The target is the ribonuclease P protein component from Monoglobus.

Target sequence: MKGIAVLKRNTDFRRLYRQGKSAVTSTLVVYAMPNRQGTDRLGLTAGKKVGCAVKRNRAKRRLRALFADYSIKRLSGSVKKSCDFVIVARAAAVDASPARLRADFETAVSKVIKAAGV

Starting antibody Fv, with heavy (HC) and light (LC) chains each numbered sequentially: VH: QVQLVQSGAEVKKPGSSVKVSCKASGGTFINLIISWVRQAPGQGLEWMGGITIVIDTTNYAQKFQGRVTITADESTSTAYMELSSLRSEDTAVYYCARVPTNDGDDSDYSGDALDIWGQGTTVTVSS VL: QSALTQPASVSASPGQSITISCTGTSSDVRGLDYVSWYQQHPGKAPKLLIFDVSKRPSGVSHRFSGSKSGNTASLTISGLQAEDEADYYCASITKNDHFVFGTGTKVTVL

Backbone model:
Amino acid sequence: MKGIAVLKRNTDFRRLYRQGKSAVTSTLVVYAMPNRQGTDRLGLTAGKKVGCAVKRNRAKRRLRALFADYSIKRLSGSVKKSCDFVIVARAAAVDASPARLRADFETAVSKVIKAAGV
Amino acid sequence: QVQLVQSGAEVKKPGSSVKVSCKASGGTFINLIISWVRQAPGQGLEWMGGITIVIDTTNYAQKFQGRVTITADESTSTAYMELSSLRSEDTAVYYCARVPTNDGDDSDYSGDALDIWGQGTTVTVSS
Amino acid sequence: QSALTQPASVSASPGQSITISCTGTSSDVRGLDYVSWYQQHPGKAPKLLIFDVSKRPSGVSHRFSGSKSGNTASLTISGLQAEDEADYYCASITKNDHFVFGTGTKVTVL
């Protein structure tokens, strides 16, 4: 993922789970909250029920691609504040159709950004 | 709105285990963070541990580490707490409670607190 | 031993105001940035009264207010009523996401 800062620390993920705005879909869950870093940051993880490492990596790769597209659109629009994002892949994210996964992603991200006021 | 309904009272012998259930309704189960809190007769509240359901990750109070197991089953919208190697001092009322999360549909009811509680499950450990 | 200390009891007459203190005694809770308060009547589950130090959930009377100063959080009950007779607990979260409850305060309405 070029040009996108990452969340690496477990404490960052836990902060988003407890305090971030959230939206749940059949294929993924998105958490978001404003940050003071000046750039968006992304943490990707997969739930245990996604399966083995190959399946988890596939799901994360698909979500990473969607976020990259979103990040480009976000930078070209009127962005008031940068955000931290955590996106959790659910089991269905491995093999969901590209259209279903994108629709779920866009619905969840739109919802959390609206709720966070950014 | 979320409601938490717990399993019924139990009487147990020392050395056995108890598994208390906590069924959630009225919300999105996978997004819940559930804590377990107990209260011995005439005593204060004691946090035992909790689970972040979306990633199936648990966090246990040190006092209960090794004896407590907290799980969740999305298919039944039910969280569980199992306490093993029971002793008489484990006689208590056991509660499940929700840590509020910022659901995009509802109020900004956020905080590091326990806002919705189950009705409690009395566990009596006696010979 | 408890990281959050409360007075054992407080009493007052109807219509008066009372304040219950909650003092952090360990480094894990010394900021008291995430204090919540709970009311518990005998035989009932606790009920959340205050979160994030001073915020009231929907449906909680404005007679309950919270504040903090230094390592001490306070719950104030104004216009004391008979139904306010209960046990009250403060709580906070450590940096390791452990909940810690205070020792509890029994409020008696005289």

All structures and outcomes here are computed predictions rather than measurements, so real binding may differ.

The first design makes the swaps HC D56E and HC T101W and scores far below the start, which remains the working design. HC D56 only grazes target K48, as HC T101 does target Y17 and R18. After the swaps, the antibody cannot be placed reliably. Tryptophan may be too bulky here, but the two effects cannot be separated.

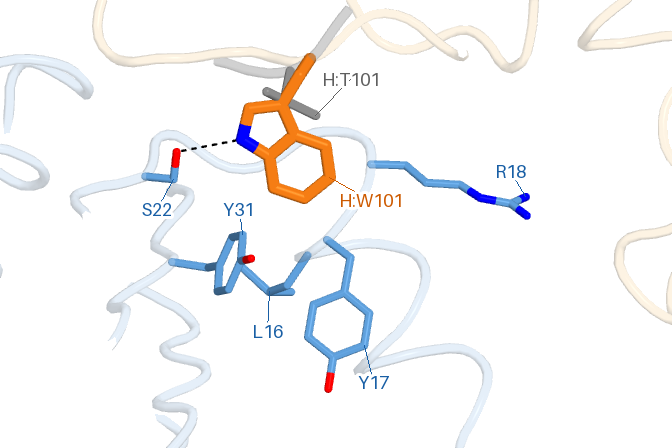
HC T101W near target Y17, R18 and Y31, with the old side chain gray, the new one orange and target residues blue. Only one of the repeated predictions is pictured each time, with dashes for its possible hydrogen bonds; the discussion ignores those that don't recur across predictions.

With HC V54M and HC D112Q, the design scores far below the working design. HC V54, in CDR-H2, rests against target V29, Y31 and V88, while HC D112, in CDR-H3, forms a salt bridge with target R18. No trustworthy complex emerges. Methionine may overfill the hydrophobic patch, and glutamine lacks the charge that complements arginine.

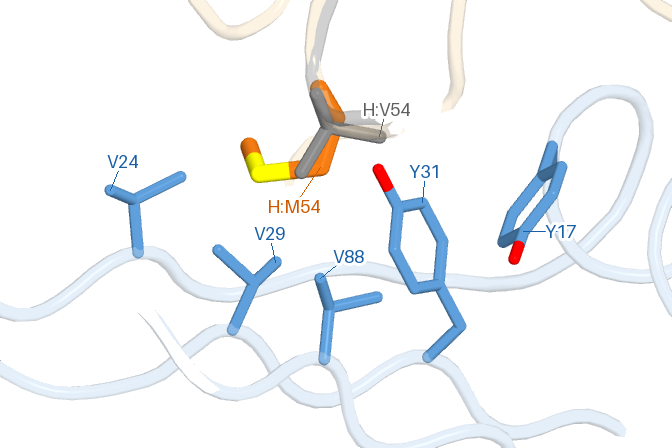
HC V54M among target Y17, V29, Y31 and V88.

HC D108G, in CDR-H3, scores above the working design and is carried forward. Glycine gives up the aspartate's salt bridge to target K21 and makes no lasting contact. Nearby, HC N102 trades its hydrogen bonds to target S22 for a backbone bond to target R18 and contact with target Q19, while HC N31 loses touch with target V24. Glycine's flexibility may let the loop settle in a way that outweighs the lost charge pair.

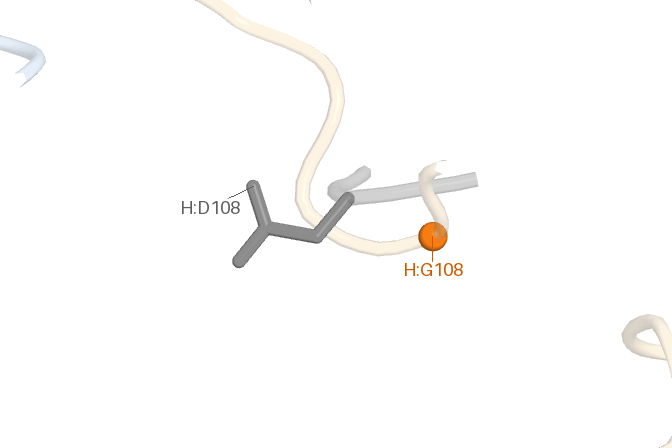
HC D108G, with the old binder laid onto the new pose and no target residue close enough to draw.

Pairing HC N102T with HC D103E gives a design that scores far below the working design. HC N102 hydrogen-bonds to target R18, Q19 and K21, whereas threonine bonds to target G20 and S22. HC G104 also gains a backbone bond to target S22, and HC 103 stays peripheral with either acid. The loop's shifted grip may be less favorable despite its new bonds.

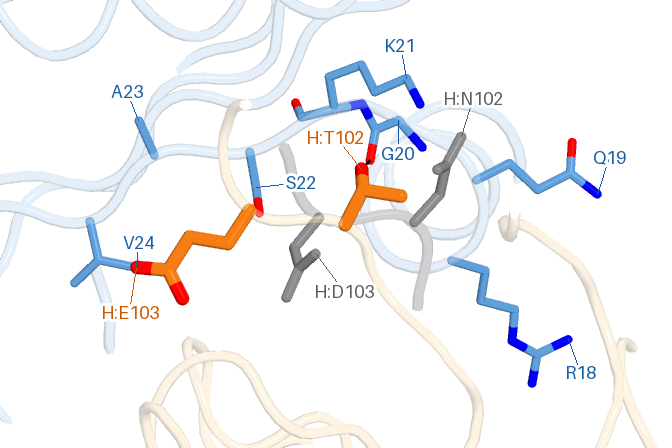
HC N102T and HC D103E along target R18 through V24.

On its own, HC I55Y scores far below the working design. The isoleucine, in CDR-H2, nestles against target Y17 and V88, and with tyrosine the binding position becomes uncertain. This spot probably lacks room for a large ring with a polar tip.

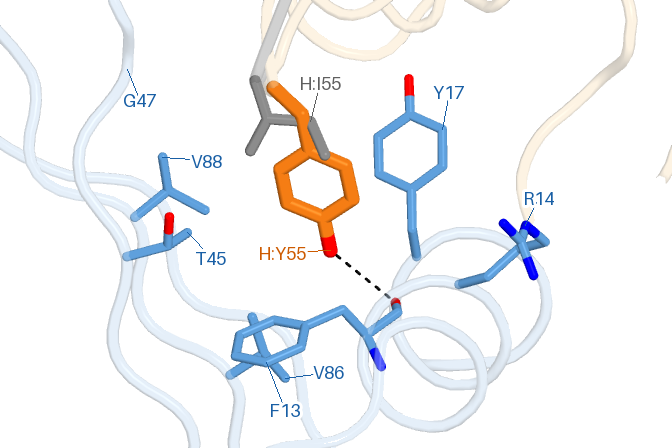
HC I55Y near target Y17, T45, G47 and V88.

The CDR-H3 swaps HC T101V and HC Y109F together score below the working design. Each removes a hydroxyl. HC 101 loses its faint contact with target Y17 and R18, and HC 109 has no stable contact either way. HC N102 moves its backbone bond from target R18 back to target S22, suggesting an indirect effect on loop shape.

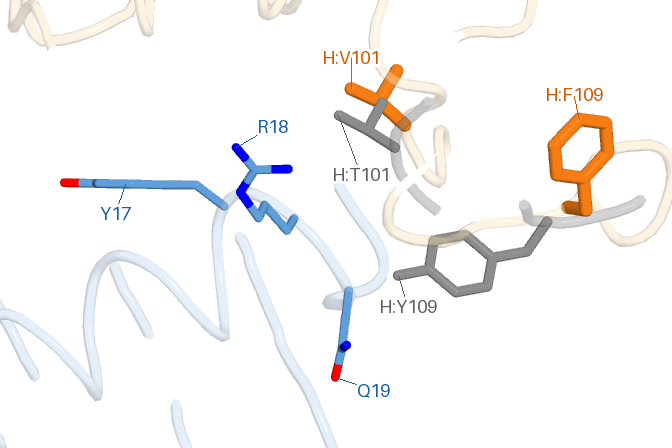
HC T101V and HC Y109F with target Y17, R18 and Q19.

A design combining HC I55L and HC D112F scores far below the working design. It has no dependable placement, so only the old contacts offer clues. Leucine changes the shape presented to target Y17 and V88, and phenylalanine cannot replace the salt bridge to target R18. Either could be responsible.

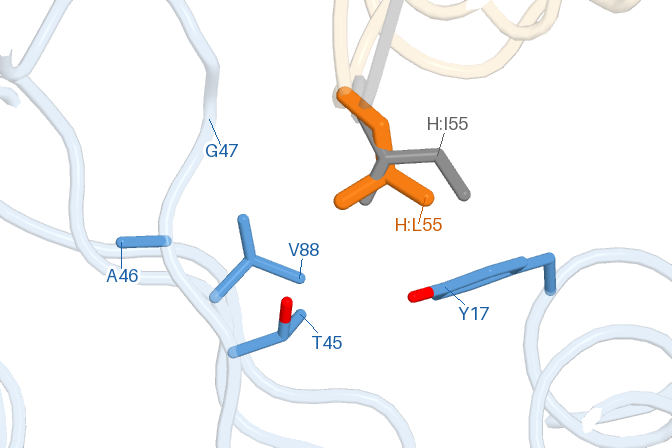
HC I55L beside target Y17, T45 and V88.

Next come HC N31Y and HC P100S, which score far below the working design. In CDR-H1, HC N31 hydrogen-bonds to target S22 and Y31. The new tyrosine lies along target S22, A23 and V24 and bonds to the V24 backbone, but no longer engages target Y31. HC 100 skims target R18 with either residue. The lost link to target Y31 may matter, as may the loss of proline's rigidity in CDR-H3.

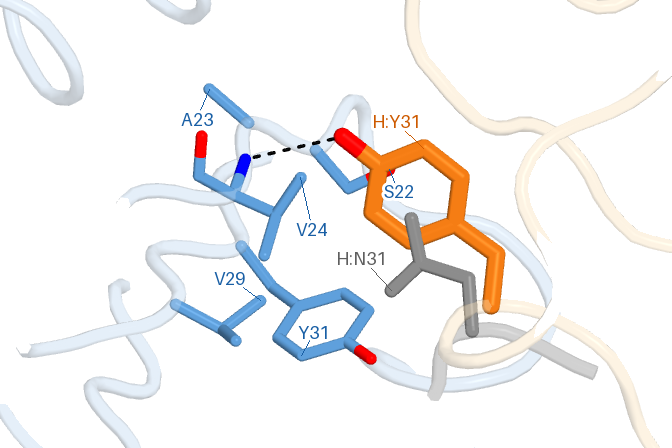
HC N31Y with target S22, A23, V24 and Y31.

HC I30F with HC V54Y scores far below the working design. HC I30 leans on target V24 and R90, and HC V54 fits among target Y17, V29, Y31 and V88. With both rings present, the prediction finds no convincing arrangement, plausibly because these sites suit smaller side chains.

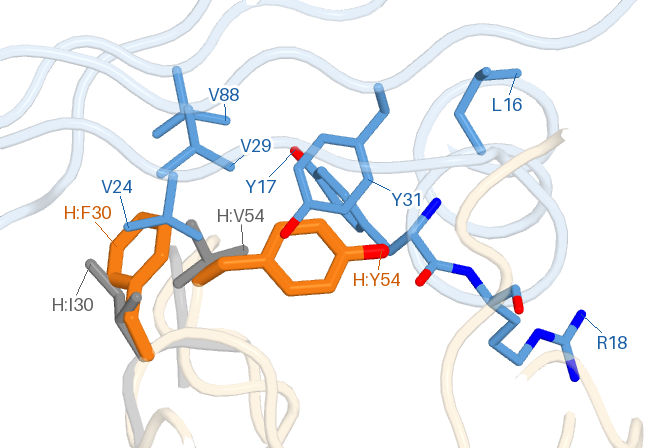
HC V54Y and HC I30F, laid onto the earlier design's pose, near target Y17, V24, Y31 and V88.

When HC V54M accompanies HC N102H, the design scores far below the working design. Its position on the target is unresolved. Methionine may crowd the valine's hydrophobic seat, and histidine may not reproduce the asparagine's bonds around target Q19 and K21. Neither swap is tested alone.

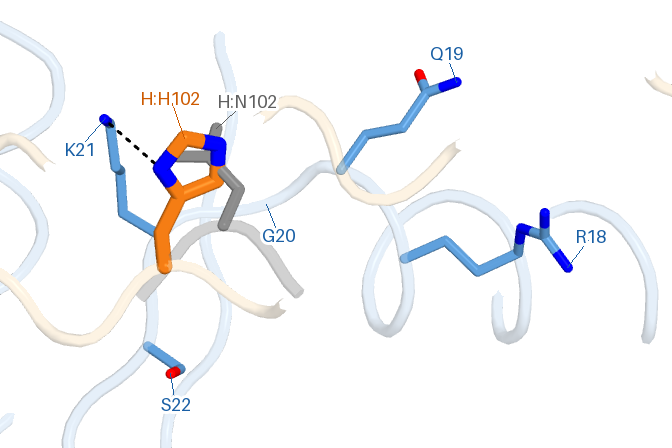
HC N102H beside target R18 through S22.

Taken alone, HC D56E scores about level with the working design and is not kept. The CDR-H2 aspartate touches target K48 and hydrogen-bonds to it through its own backbone. Glutamate keeps the contact, loses that bond and reaches target K49 for a salt bridge, apparently an even trade. This points toward HC T101W as the trouble in the first design.

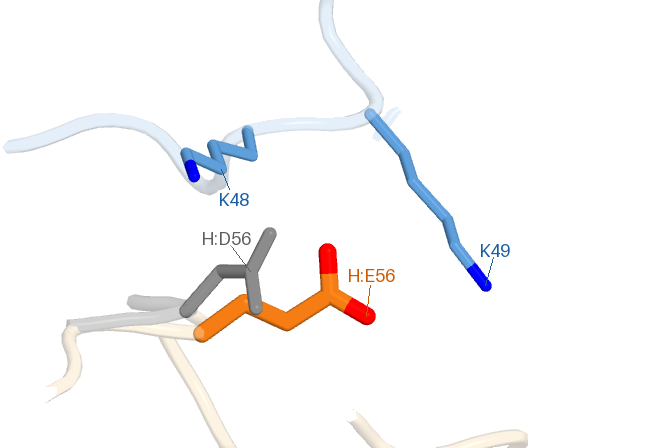
HC D56E with target K48 and K49.

Together, HC G104Q and HC S110Y score above the working design, and both are adopted. HC G104 only brushes target K21, whereas glutamine hydrogen-bonds to the backbone of target S22. HC 110 makes no persistent contact before or after. The new bond is a plausible explanation, though tyrosine could also help shape CDR-H3.

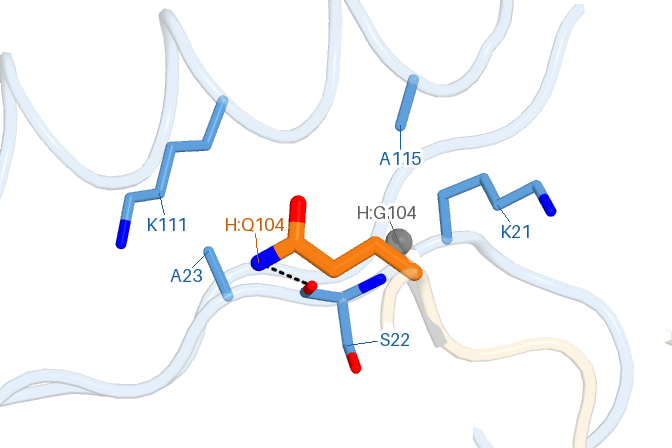
HC G104Q near target K21, S22 and A115.

The design with HC T52K and HC D56T scores below the working design. HC T52 sits against target Y17. Lysine keeps that contact and adds target R14, but brings a positive charge close to target R18. Meanwhile, threonine at HC 56 loses the backbone bond to target K48 and hardly reaches it or target K49. Both swaps make CDR-H2 more positive, which probably suits this basic surface poorly.

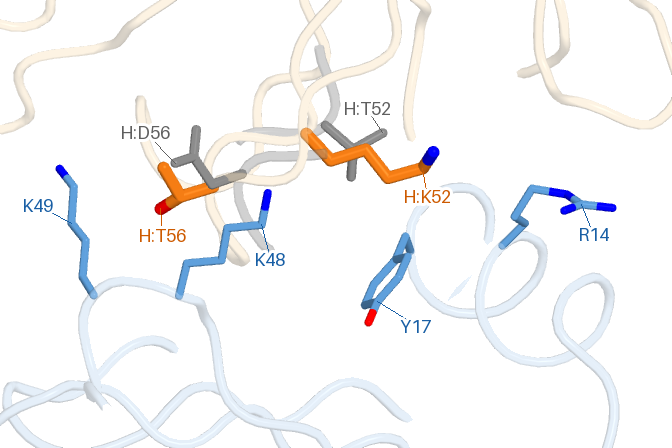
HC T52K and HC D56T with target R14, Y17, K48 and K49.

HC N31L combined with HC D56E scores far above the working design, and both swaps are carried forward. Leucine exchanges the asparagine's hydrogen bonds for packing against target S22, V24 and Y31. Glutamate forms the salt bridge to target K49, this time keeping the backbone bond to target K48. Since HC D56E alone is neutral in an earlier background, leucine's hydrophobic fit is the likelier driver, although the two may cooperate.

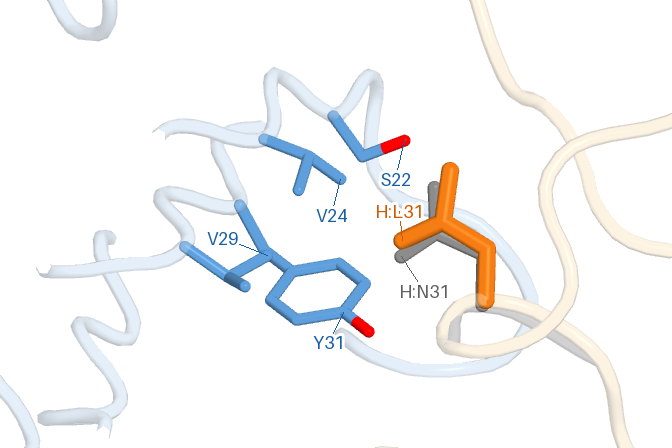
HC N31L against target S22, V24, V29 and Y31.

With HC D112E, the design scores about the same as the working design, so aspartate stays. Both acids form the salt bridge to target R18, suggesting that this charge pair tolerates a slightly longer side chain.

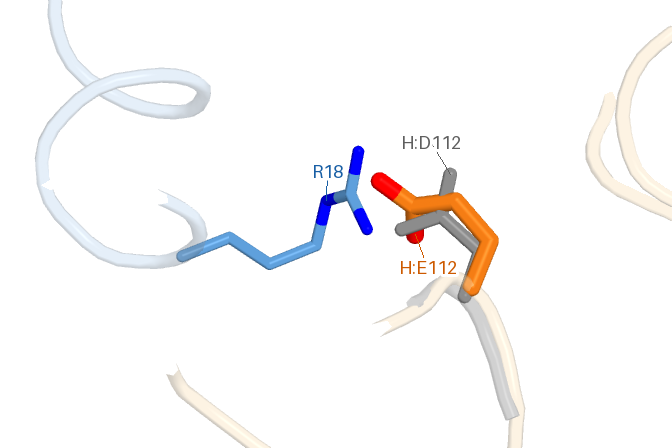
HC D112E beside target R18.

Making the swaps HC I33E and HC V54I yields a design that scores far below the working design. HC 33 exchanges packing against target Y17 for a salt bridge to target R18. At HC 54, isoleucine keeps target V29 and V88 but loses target Y17 and Y31. The new charge pair apparently cannot make up for the lost contact with these rings.

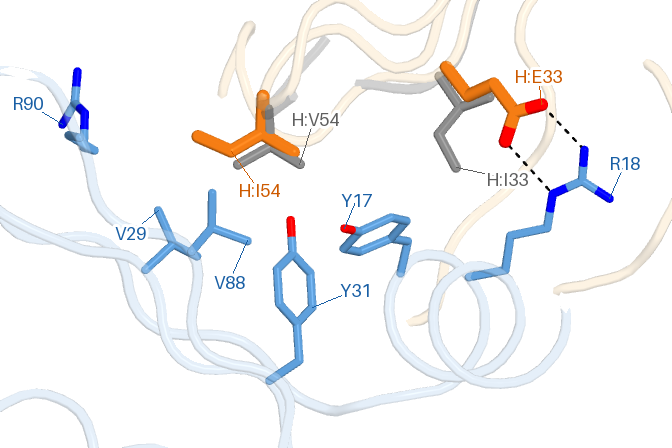
HC V54I and HC I33E among target Y17, R18, V29, Y31 and V88.

HC T101E plus LC D97L scores far below the working design. In CDR-L3, leucine still touches target R14 but cannot form the aspartate's salt bridge. HC E101 finds no stable partner where threonine lightly met target Y17 and R18, and HC N102 loses its backbone bond to target R18. Either chain's swap could account for the drop.

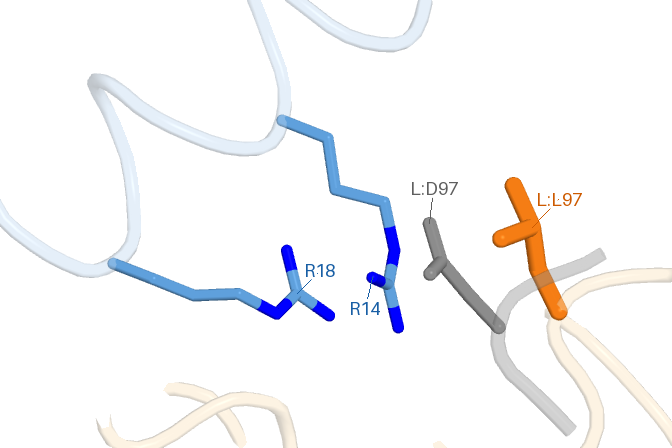
LC D97L with target R14 and R18.

The best design overall carries HC N31L, D56E, G104Q, D108G and S110Y. It scores far above the start, and its interface is predicted with confidence.

Final sequence: VH: QVQLVQSGAEVKKPGSSVKVSCKASGGTFILLIISWVRQAPGQGLEWMGGITIVIETTNYAQKFQGRVTITADESTSTAYMELSSLRSEDTAVYYCARVPTNDQDDSGYYGDALDIWGQGTTVTVSS VL: QSALTQPASVSASPGQSITISCTGTSSDVRGLDYVSWYQQHPGKAPKLLIFDVSKRPSGVSHRFSGSKSGNTASLTISGLQAEDEADYYCASITKNDHFVFGTGTKVTVL

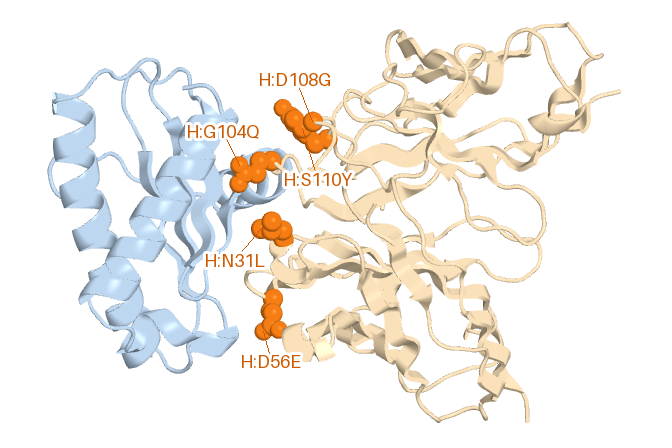
The whole final complex, with the target pale blue, the binder pale orange and side chains that differ from the start as orange spheres.

Against this target, the predictions favor modestly sized aliphatic side chains at the center of the interface. HC I30 and L31 cover target V24, with L31 also meeting target Y31. HC V54 and I55 fill the patch formed by target Y17, V29, Y31 and V88, while HC I33 and the small, neutral HC T52 also rest on target Y17.

Around that center, they favor acids facing the target's basic residues: HC E56 for K49, framework HC E74 for R90, aspartate or glutamate at HC 112 for R18, and LC D97 for R14. In CDR-H3, they favor HC N102 bonding to target R18, Q19 and K21, glycine at HC 108, and the pairing of HC Q104 with HC Y110. In the final complex, that glutamine lies against target A115.

The predictions argue against aromatic rings at HC 55 and, on the weaker evidence of paired swaps, at HC 30, 31, 54 and 101. With the same caution, they disfavor a positive charge at HC 52, replacing HC N102, and removing the acids that face target R14 and R18. An added salt bridge does not ensure tighter predicted binding, and seems most useful when the surrounding packing and backbone bonds survive.